The target is Pcc1, a transcription factor from rosids (possibly a single domain of it): MATPPQWEFSCDMEMYFGSEENASIVYAALAVDKELQPDKVKRLMTVSDGKLSVHFEATEARFLRASFSAFVDVLTLATKTIEEFGQVMKL

The starting binder is a 122-residue nanobody: DVQLVESGGGLVQPGGSLRLSCAASGFTISDYNVGWFRQAPGKEREFIGAIARILGATFYAVSEKGRFTISRDNSKNTLYLQMNSLRPEDTAVYYCAAGKRPLLEEMGADYWGQGTLVTVSS

Predicted structure:
């Protein structure tokens, strides 16, 4: 069956933040980022029990690499901000 | 003296399973991005999957529809590739790789093992 380009690359990760409040704050910070190329990359995030679970899919390796790198940058900033105002499990 | 040594390759029937190991020495596996590539006869080396040093994120080429699972055991300094539902098209030399940059491309790998041959044939 002819279809659009396949989602050929994926990435999965889980992160623990010690409290649901902190995990939710990190989630909110990451959720502000819009997918600039939603036909190239998709991201699914869930928060439960102080844990953030993230799944990426991308049509090409370069898009997945770029999205993961950007995600890590925002995550690093969010965790630094929370450390100044509360307790967060560090990366 | 960084070294990566693959093992576990061999002849397996279509539909079978195989678990490859990659023992690392000279470095701590969790300090690197570590992953698996393969090269079939007459083809370019292709990415299978990797575990990133940052967050332990697992990356896959999804072309195999979840048939392959990458994992590591930091206490044994060893990387694994579990391959299920093998097909003749999976016949290739399988390589373990490590690098400080993401391994979604061969350019990310600083170190390579010598490879282990997997043959899928009846």
């Amino acid at each position: 069956m002819a279809t659009p380009p396949q989602w050929e690359f994926s990435c999965d990760m889980e992160m623990y933040f010690g409290s649901e409040e902190n995990a939710s704050i990190v989630y909110a910070a990451l959720a502000v980022d819009k997918e600039l190329q939603p036909d190239k990359v998709k991201r699914l995030m869930t928060v439960s029990d102080g844990k953030l679970s993230v799944h990426f899919e991308a049509t090409e390796a370069r898009f997945l690499r770029a999205s993961f790198s950007a995600f890590v940058d925002v995550l690093t900033l969010a965790t630094k901000t929370i450390e100044e105002f509360g307790q967060v499990m560090k990366l | 003296d960084v070294q990566l040594v693959e093992s576990g390759g061999g002849l397996v029937q279509p539909g079978g399973s195989l678990r490859l190991s990659c023992a690392a020495s000279g470095f701590t596996i969790s300090d690197y991005n570590v992953g698996w590539f393969r090269q079939a006869p007459g083809k370019e080396r292709e990415f299978i999957g990797a575990i990133a040093r940052i967050l332990g994120a697992t990356f896959y080429a999804v072309s195999e529809k979840g048939r392959f699972t990458i994992s590591r055991d930091n206490s044994k300094n060893t990387l694994y590739l579990q391959m299920n539902s093998l097909r003749p098209e999976d016949t290739a030399v399988y390589y373990c790789a490590a690098g400080k940059r993401p391994l979604l491309e061969e350019m990310g790998a600083d170190y390579w093992g010598q490879g282990t041959l997997v043959t899928v044939s009846s």

The site of interest on Pcc1 has two parts. One is made of strand residues E8 through M13 and M15, with W7 in the adjoining loop. The other is a helical face of A61, L64, R65, F68, F71, V72 and L75, all hydrophobic except the arginine. Numbering runs sequentially along each chain and follows no antibody scheme.

All structures and outcomes here come from computational prediction, and none has been measured. Each mutant is built on the best design so far, the incumbent, and compared with it.

The first mutant is F59P, in the binder's CDR2. The starting design has no reliable pose on the target, so F59 has no contacts we can name. Placed in the incumbent, F59P shifts predicted binding unfavorably. The mutant's pose is also uncertain. Proline removes both an aromatic ring and a backbone NH, and either loss could matter.

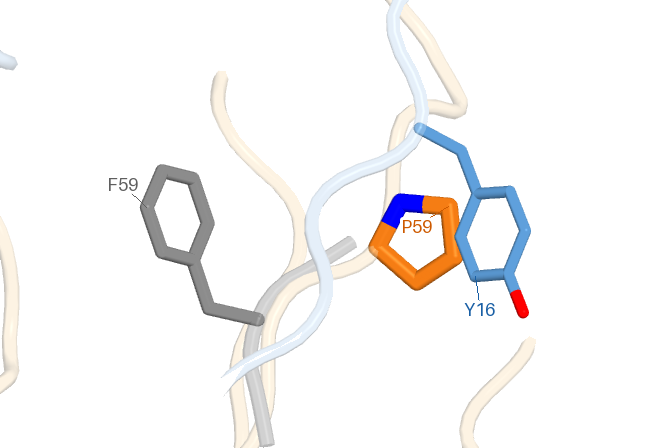
F59P near target Y16, with the old binder laid onto the new pose, the old side chain in gray, the new one in orange and target residues in blue. The close-ups each come from a single predicted structure, whose polar contacts are dashed; a bond that most other predictions lack is treated as absent in the text.

T58D puts a negative charge at the neighboring CDR2 position, where the threonine's partners are likewise unknown. Predicted engagement of the target wanes. No dependable pose emerges, so contacts cannot explain the result.

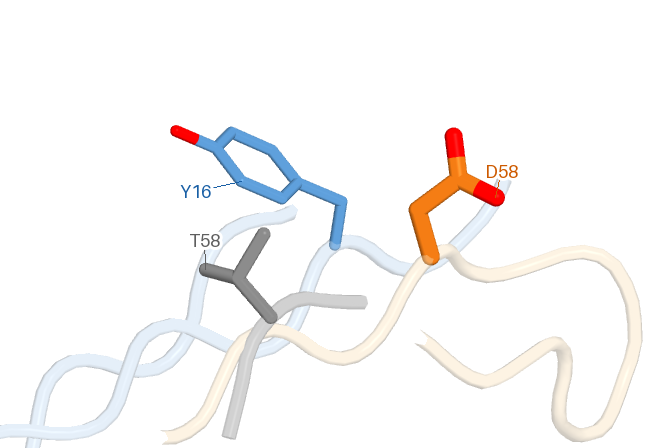
T58D near target Y16, with the old binder laid onto the new pose.

L104N moves to CDR3, replacing a leucine with no assigned contacts by a polar residue of similar size. If we introduce it, we see looser predicted binding. The placement stays unresolved, and lost hydrophobic surface is only a guess at the cause.

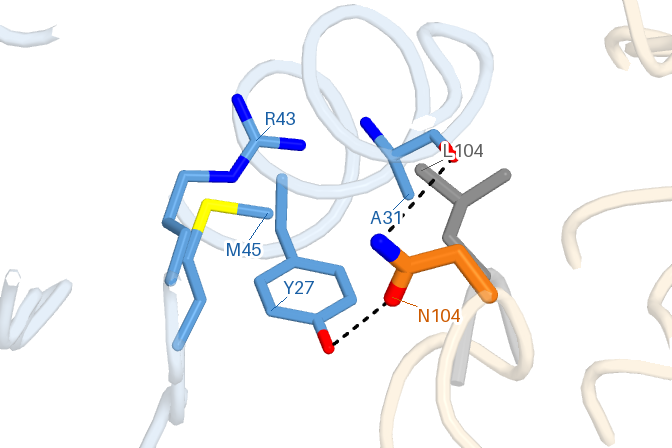
L104N near target Y27, A31, R43 and M45, with the old binder laid onto the new pose.

L104Y gives the same position a large aromatic side chain. Against the incumbent, this mutant is predicted to bind more weakly. It has no trustworthy pose either, but extra bulk does not appear to help.

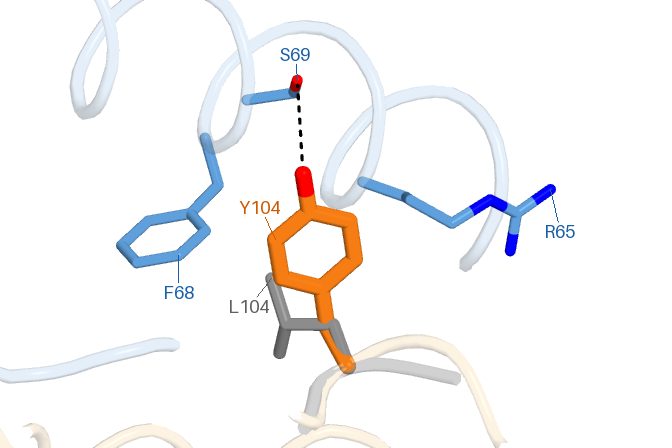
L104Y near target R65, F68 and S69, with the old binder laid onto the new pose.

A57S adds a hydroxyl to a small CDR2 residue whose contacts are undefined. The mutant is modelled to associate less readily than the incumbent. Without a settled pose, the reason remains open.

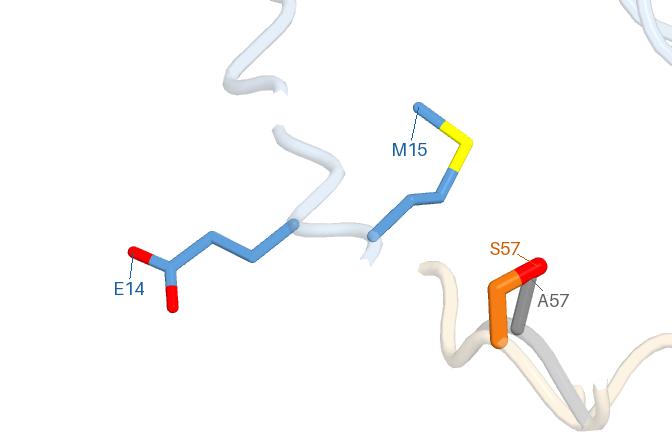
A57S near target E14 and M15, with the old binder laid onto the new pose.

L104G removes the CDR3 leucine's side chain altogether. The outcome for predicted engagement is a loss, and the pose is again uncertain. Polar, aromatic and minimal replacements all rank below leucine, which suggests that its medium-sized aliphatic shape is useful.

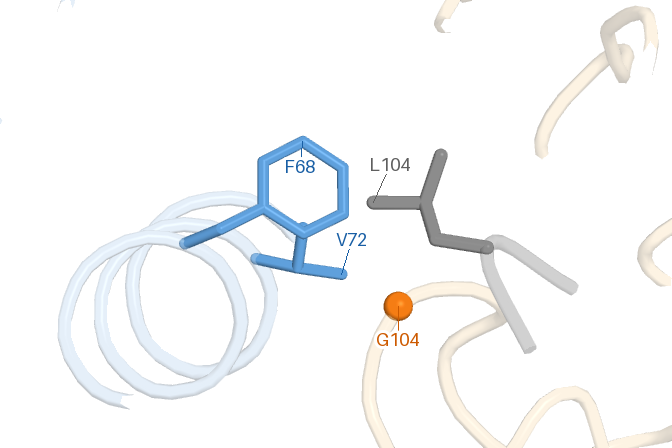
L104G near target F68 and V72, with the old binder laid onto the new pose.

T58H swaps the CDR2 threonine, still without known partners, for histidine. In the incumbent, it shifts predicted binding favorably. A credible pose now appears, with the backbone of binder H58 hydrogen-bonded to the backbone of target D12. That bond does not use the imidazole ring, so the benefit may be indirect. T58H is carried forward.

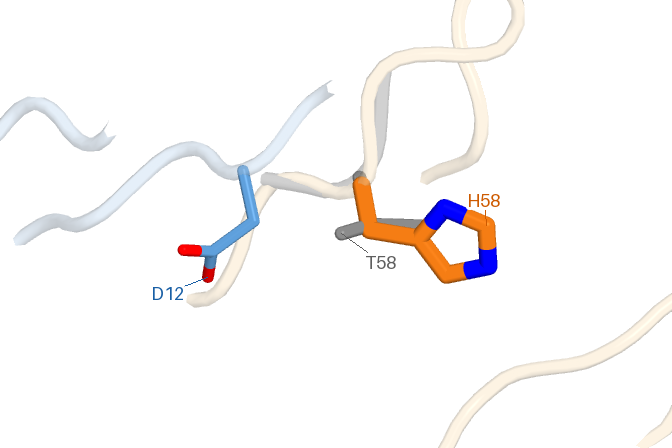
T58H beside target D12.

F59K/L104V changes both loops at once. In the incumbent, binder F59 rests against target C11, L64 and F68, while binder L104 meets target A61, L64 and R65. Predicted engagement falls sharply, and the pose is no longer reliable. A charged lysine probably suits that hydrophobic patch poorly, and valine has less reach than leucine, but their effects cannot be separated here.

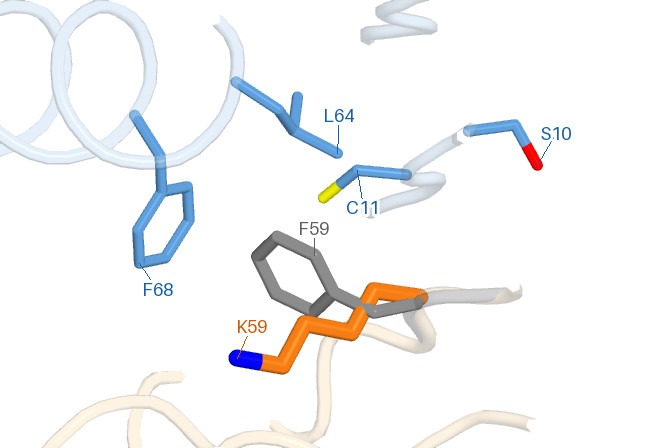
F59K laid onto the earlier design's pose, with target S10, C11, L64 and F68.

F59Y adds just a hydroxyl to the ring that touches target C11, L64 and F68. With it, we see much looser predicted binding. This mutant also lacks a dependable placement. The patch may have little room for a polar group at the ring's tip.

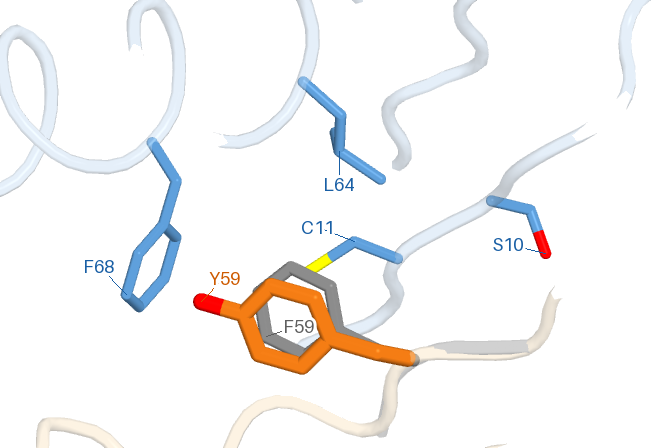
F59Y laid onto the earlier design's pose, with target S10, C11, L64 and F68.

H58T/E106P restores threonine where binder H58 bonds to the backbone of target D12, and puts proline in place of a CDR3 glutamate that has no lasting target contact. Compared with the incumbent, the mutant is predicted to bind far more tightly. T58 keeps the backbone bond, P106 makes no steady contact, and binder L104 stops touching target R65.

This mutant becomes the incumbent. It differs from the start only by E106P, so the proline accounts for its advantage over the start. The contacts do not show why, though proline may restrict CDR3 to a useful shape. Histidine at 58 alongside that proline is untested.

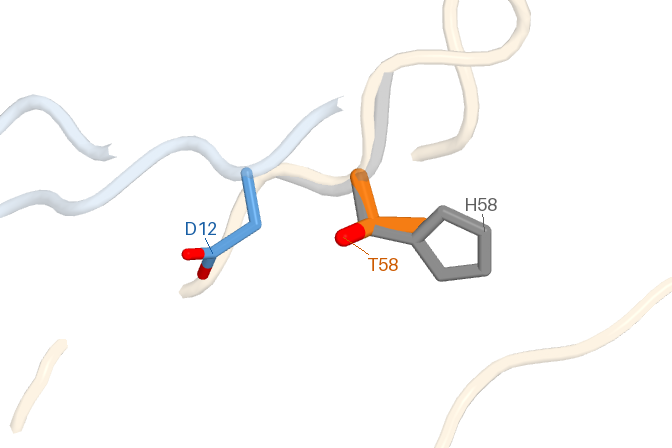
H58T beside target D12.

F59N replaces the ring lying against target C11, L64 and F68 with a small amide. The mutant is expected to associate far less readily than the incumbent. Its pose becomes uncertain, plausibly because asparagine is too short and polar to cover the hydrophobic surface between strand and helix.

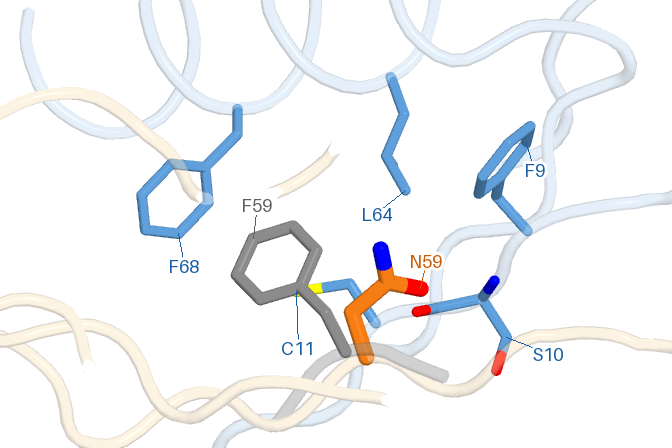
F59N laid onto the earlier design's pose, with target F9, S10, C11, L64 and F68.

P102D changes a CDR3 proline that leans on target R65. The result is an improvement in predicted engagement. Binder D102 keeps that packing and adds a salt bridge to R65, while binder L104 gains contact with target F9. Pairing a carboxylate with the arginine probably helps, and the loop may also settle differently. P102D joins E106P in the incumbent.

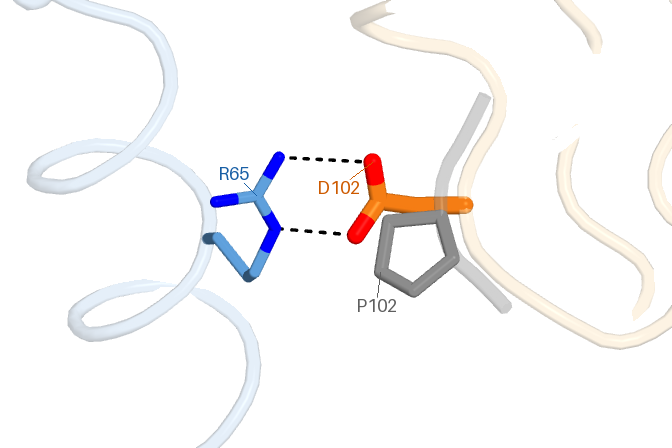
P102D beside target R65.

F59Y returns in this new background, where the phenylalanine still touches target C11, L64 and F68. It shifts predicted binding unfavorably. Binder Y59 holds on to C11 and L64 but loses F68, which binder L55 now contacts. The penalty is milder than before, perhaps because the altered CDR3 steadies the complex, but the hydroxyl still seems to fit poorly.

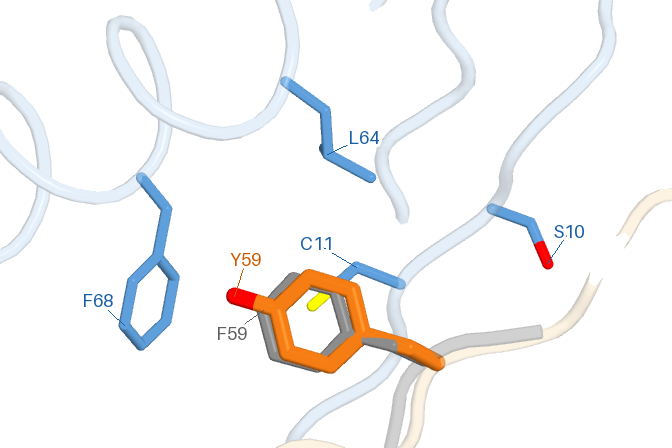
F59Y with target S10, C11, L64 and F68.

I54W/D102E enlarges two binder residues: I54 in CDR2, which sits against target F68 and V72, and D102, the partner of target R65. Modelled engagement drops steeply. The pose shifts, W54 only grazes target T76, E102 has no persistent contact, and binder L104 loses target F9. Tryptophan may be too bulky for the helical face, or glutamate too long for the salt bridge, and this pair cannot tell us which.

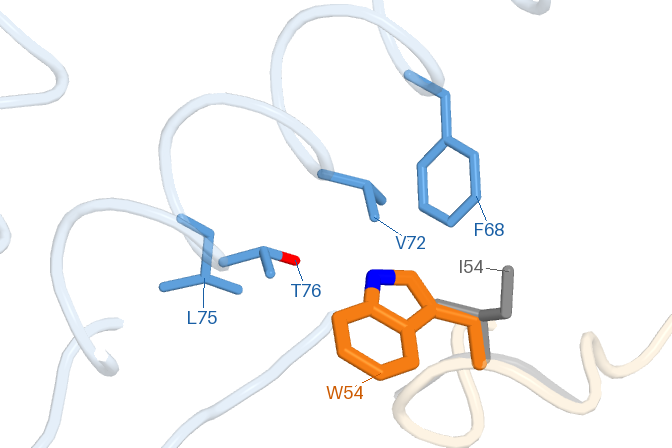
I54W with target F68, V72, L75 and T76.

L104D brings another acid into CDR3, replacing the leucine that nestles against target F9, A61 and L64. If we introduce it, predicted binding becomes much looser. Binder D104 keeps A61 and forms a salt bridge with target R65, but gives up F9 and L64, and binder E105 loses its own contact with A61. The new charge pair apparently cannot repay the lost hydrophobic packing, in line with the earlier preference for leucine.

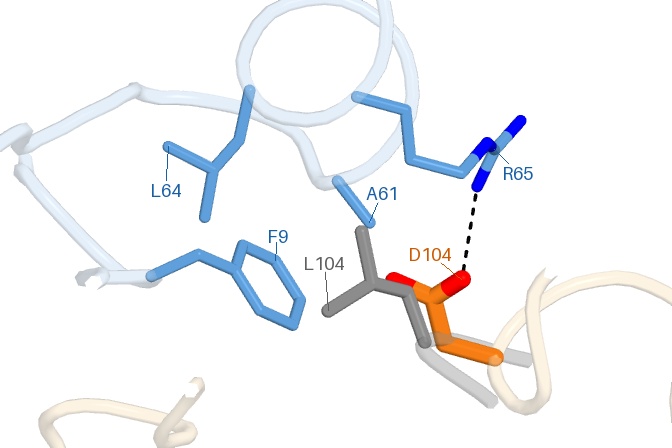
L104D with target F9, A61, L64 and R65.

E105M removes a CDR3 charge, at a glutamate that touches target A61 and forms a salt bridge with target R65. Set against the incumbent, the mutant is predicted to bind far more weakly. M105 finds no stable contact, and binder L104 loses target L64. The glutamate probably both pairs with the arginine and helps hold its neighbor against the helix.

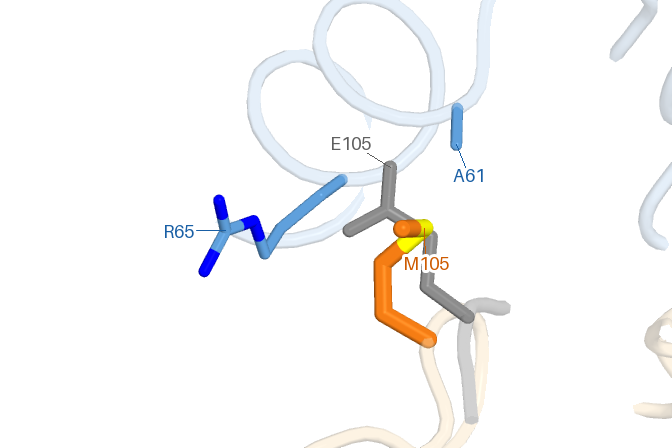
E105M with target A61 and R65.

F59W puts a larger ring where phenylalanine meets target C11, L64 and F68. This mutant is computed to associate less readily than the incumbent. W59 keeps the same partners, but binder L104 loses target L64 and binder E105 loses target A61. Accommodating the indole seems to come at the expense of CDR3, which shares this stretch of helix.

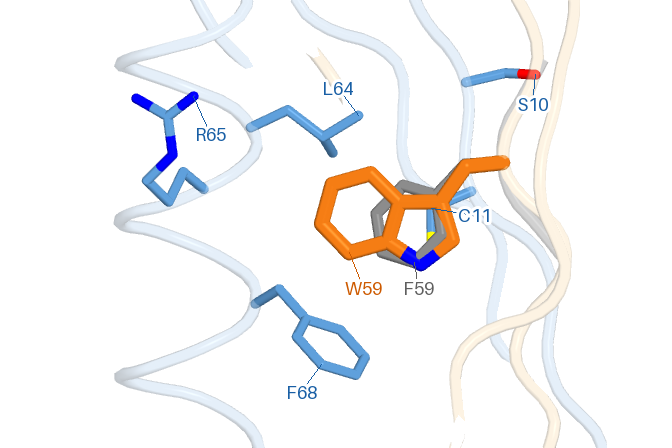
F59W with target S10, C11, L64, R65 and F68.

T58L places a hydrophobic side chain on the CDR2 residue whose backbone bonds to target D12. The outcome for predicted engagement is a large loss. The pose shifts, with L58 now making its backbone bond to target Y16 and packing against that residue. Binder L104 loses target F9 and L64, and binder E105 loses target A61. Leucine may favor a different alignment along the strand, one that pulls CDR3 out of place.

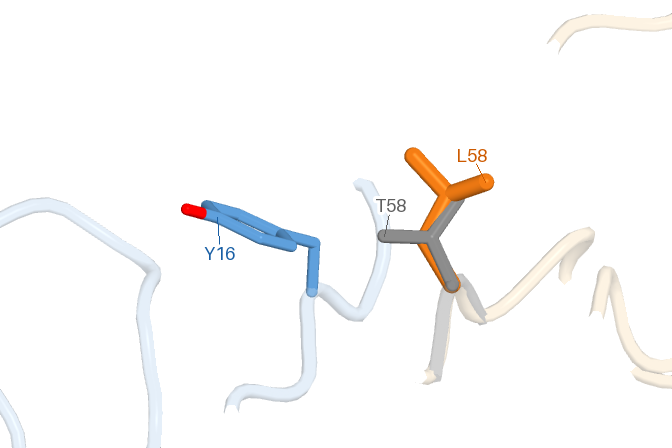
T58L near target Y16, with the old binder laid onto the new pose.

The best design of the series is P102D/E106P, which has a confidently modelled interface and is predicted to bind far better than the start: DVQLVESGGGLVQPGGSLRLSCAASGFTISDYNVGWFRQAPGKEREFIGAIARILGATFYAVSEKGRFTISRDNSKNTLYLQMNSLRPEDTAVYYCAAGKRDLLEPMGADYWGQGTLVTVSS

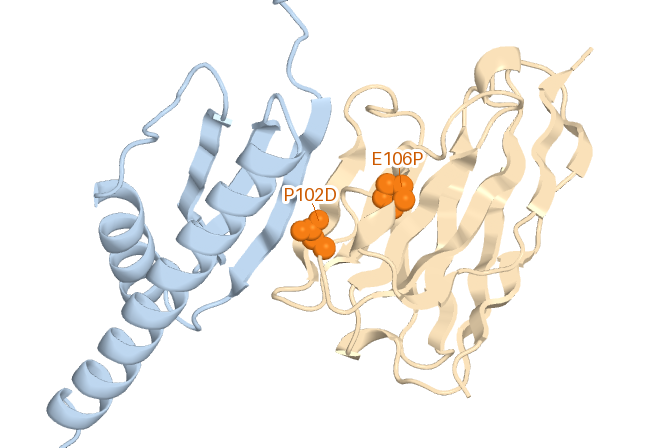
The whole final complex, with the target in pale blue, the binder in pale orange and the side chains that differ from the start as orange spheres.

The predictions favor a binder that pairs with the target's strand while covering the helix beside it. Binder T58, Y60 and V62 make backbone hydrogen bonds to target D12, S10 and E8, respectively. The framework adds packing, with V62 against target W7 through S10 and F47 against target F9. In CDR2, I54 covers target F68 and V72, L55 covers target M15 and L75, and A57 meets target M13 and F68. Several of these roles rest on the modelled structure alone, since F47, L55, Y60 and V62 are never varied and I54 never changes by itself.

The clearest side-chain preferences in the binder are phenylalanine at 59, spanning target C11, L64 and F68, and leucine at 104, against target F9, A61 and L64. Around that leucine, the predictions favor aspartate at 102 and glutamate at 105 to pair with target R65, and proline at 106, probably for loop shape. They disfavor polar or larger residues at 59 and 104, trading hydrophobic packing for an extra salt bridge, and replacing the acid at 105 with methionine. At 58, threonine and histidine both support the modelled backbone pairing with target D12, while aspartate and leucine are predicted to weaken binding.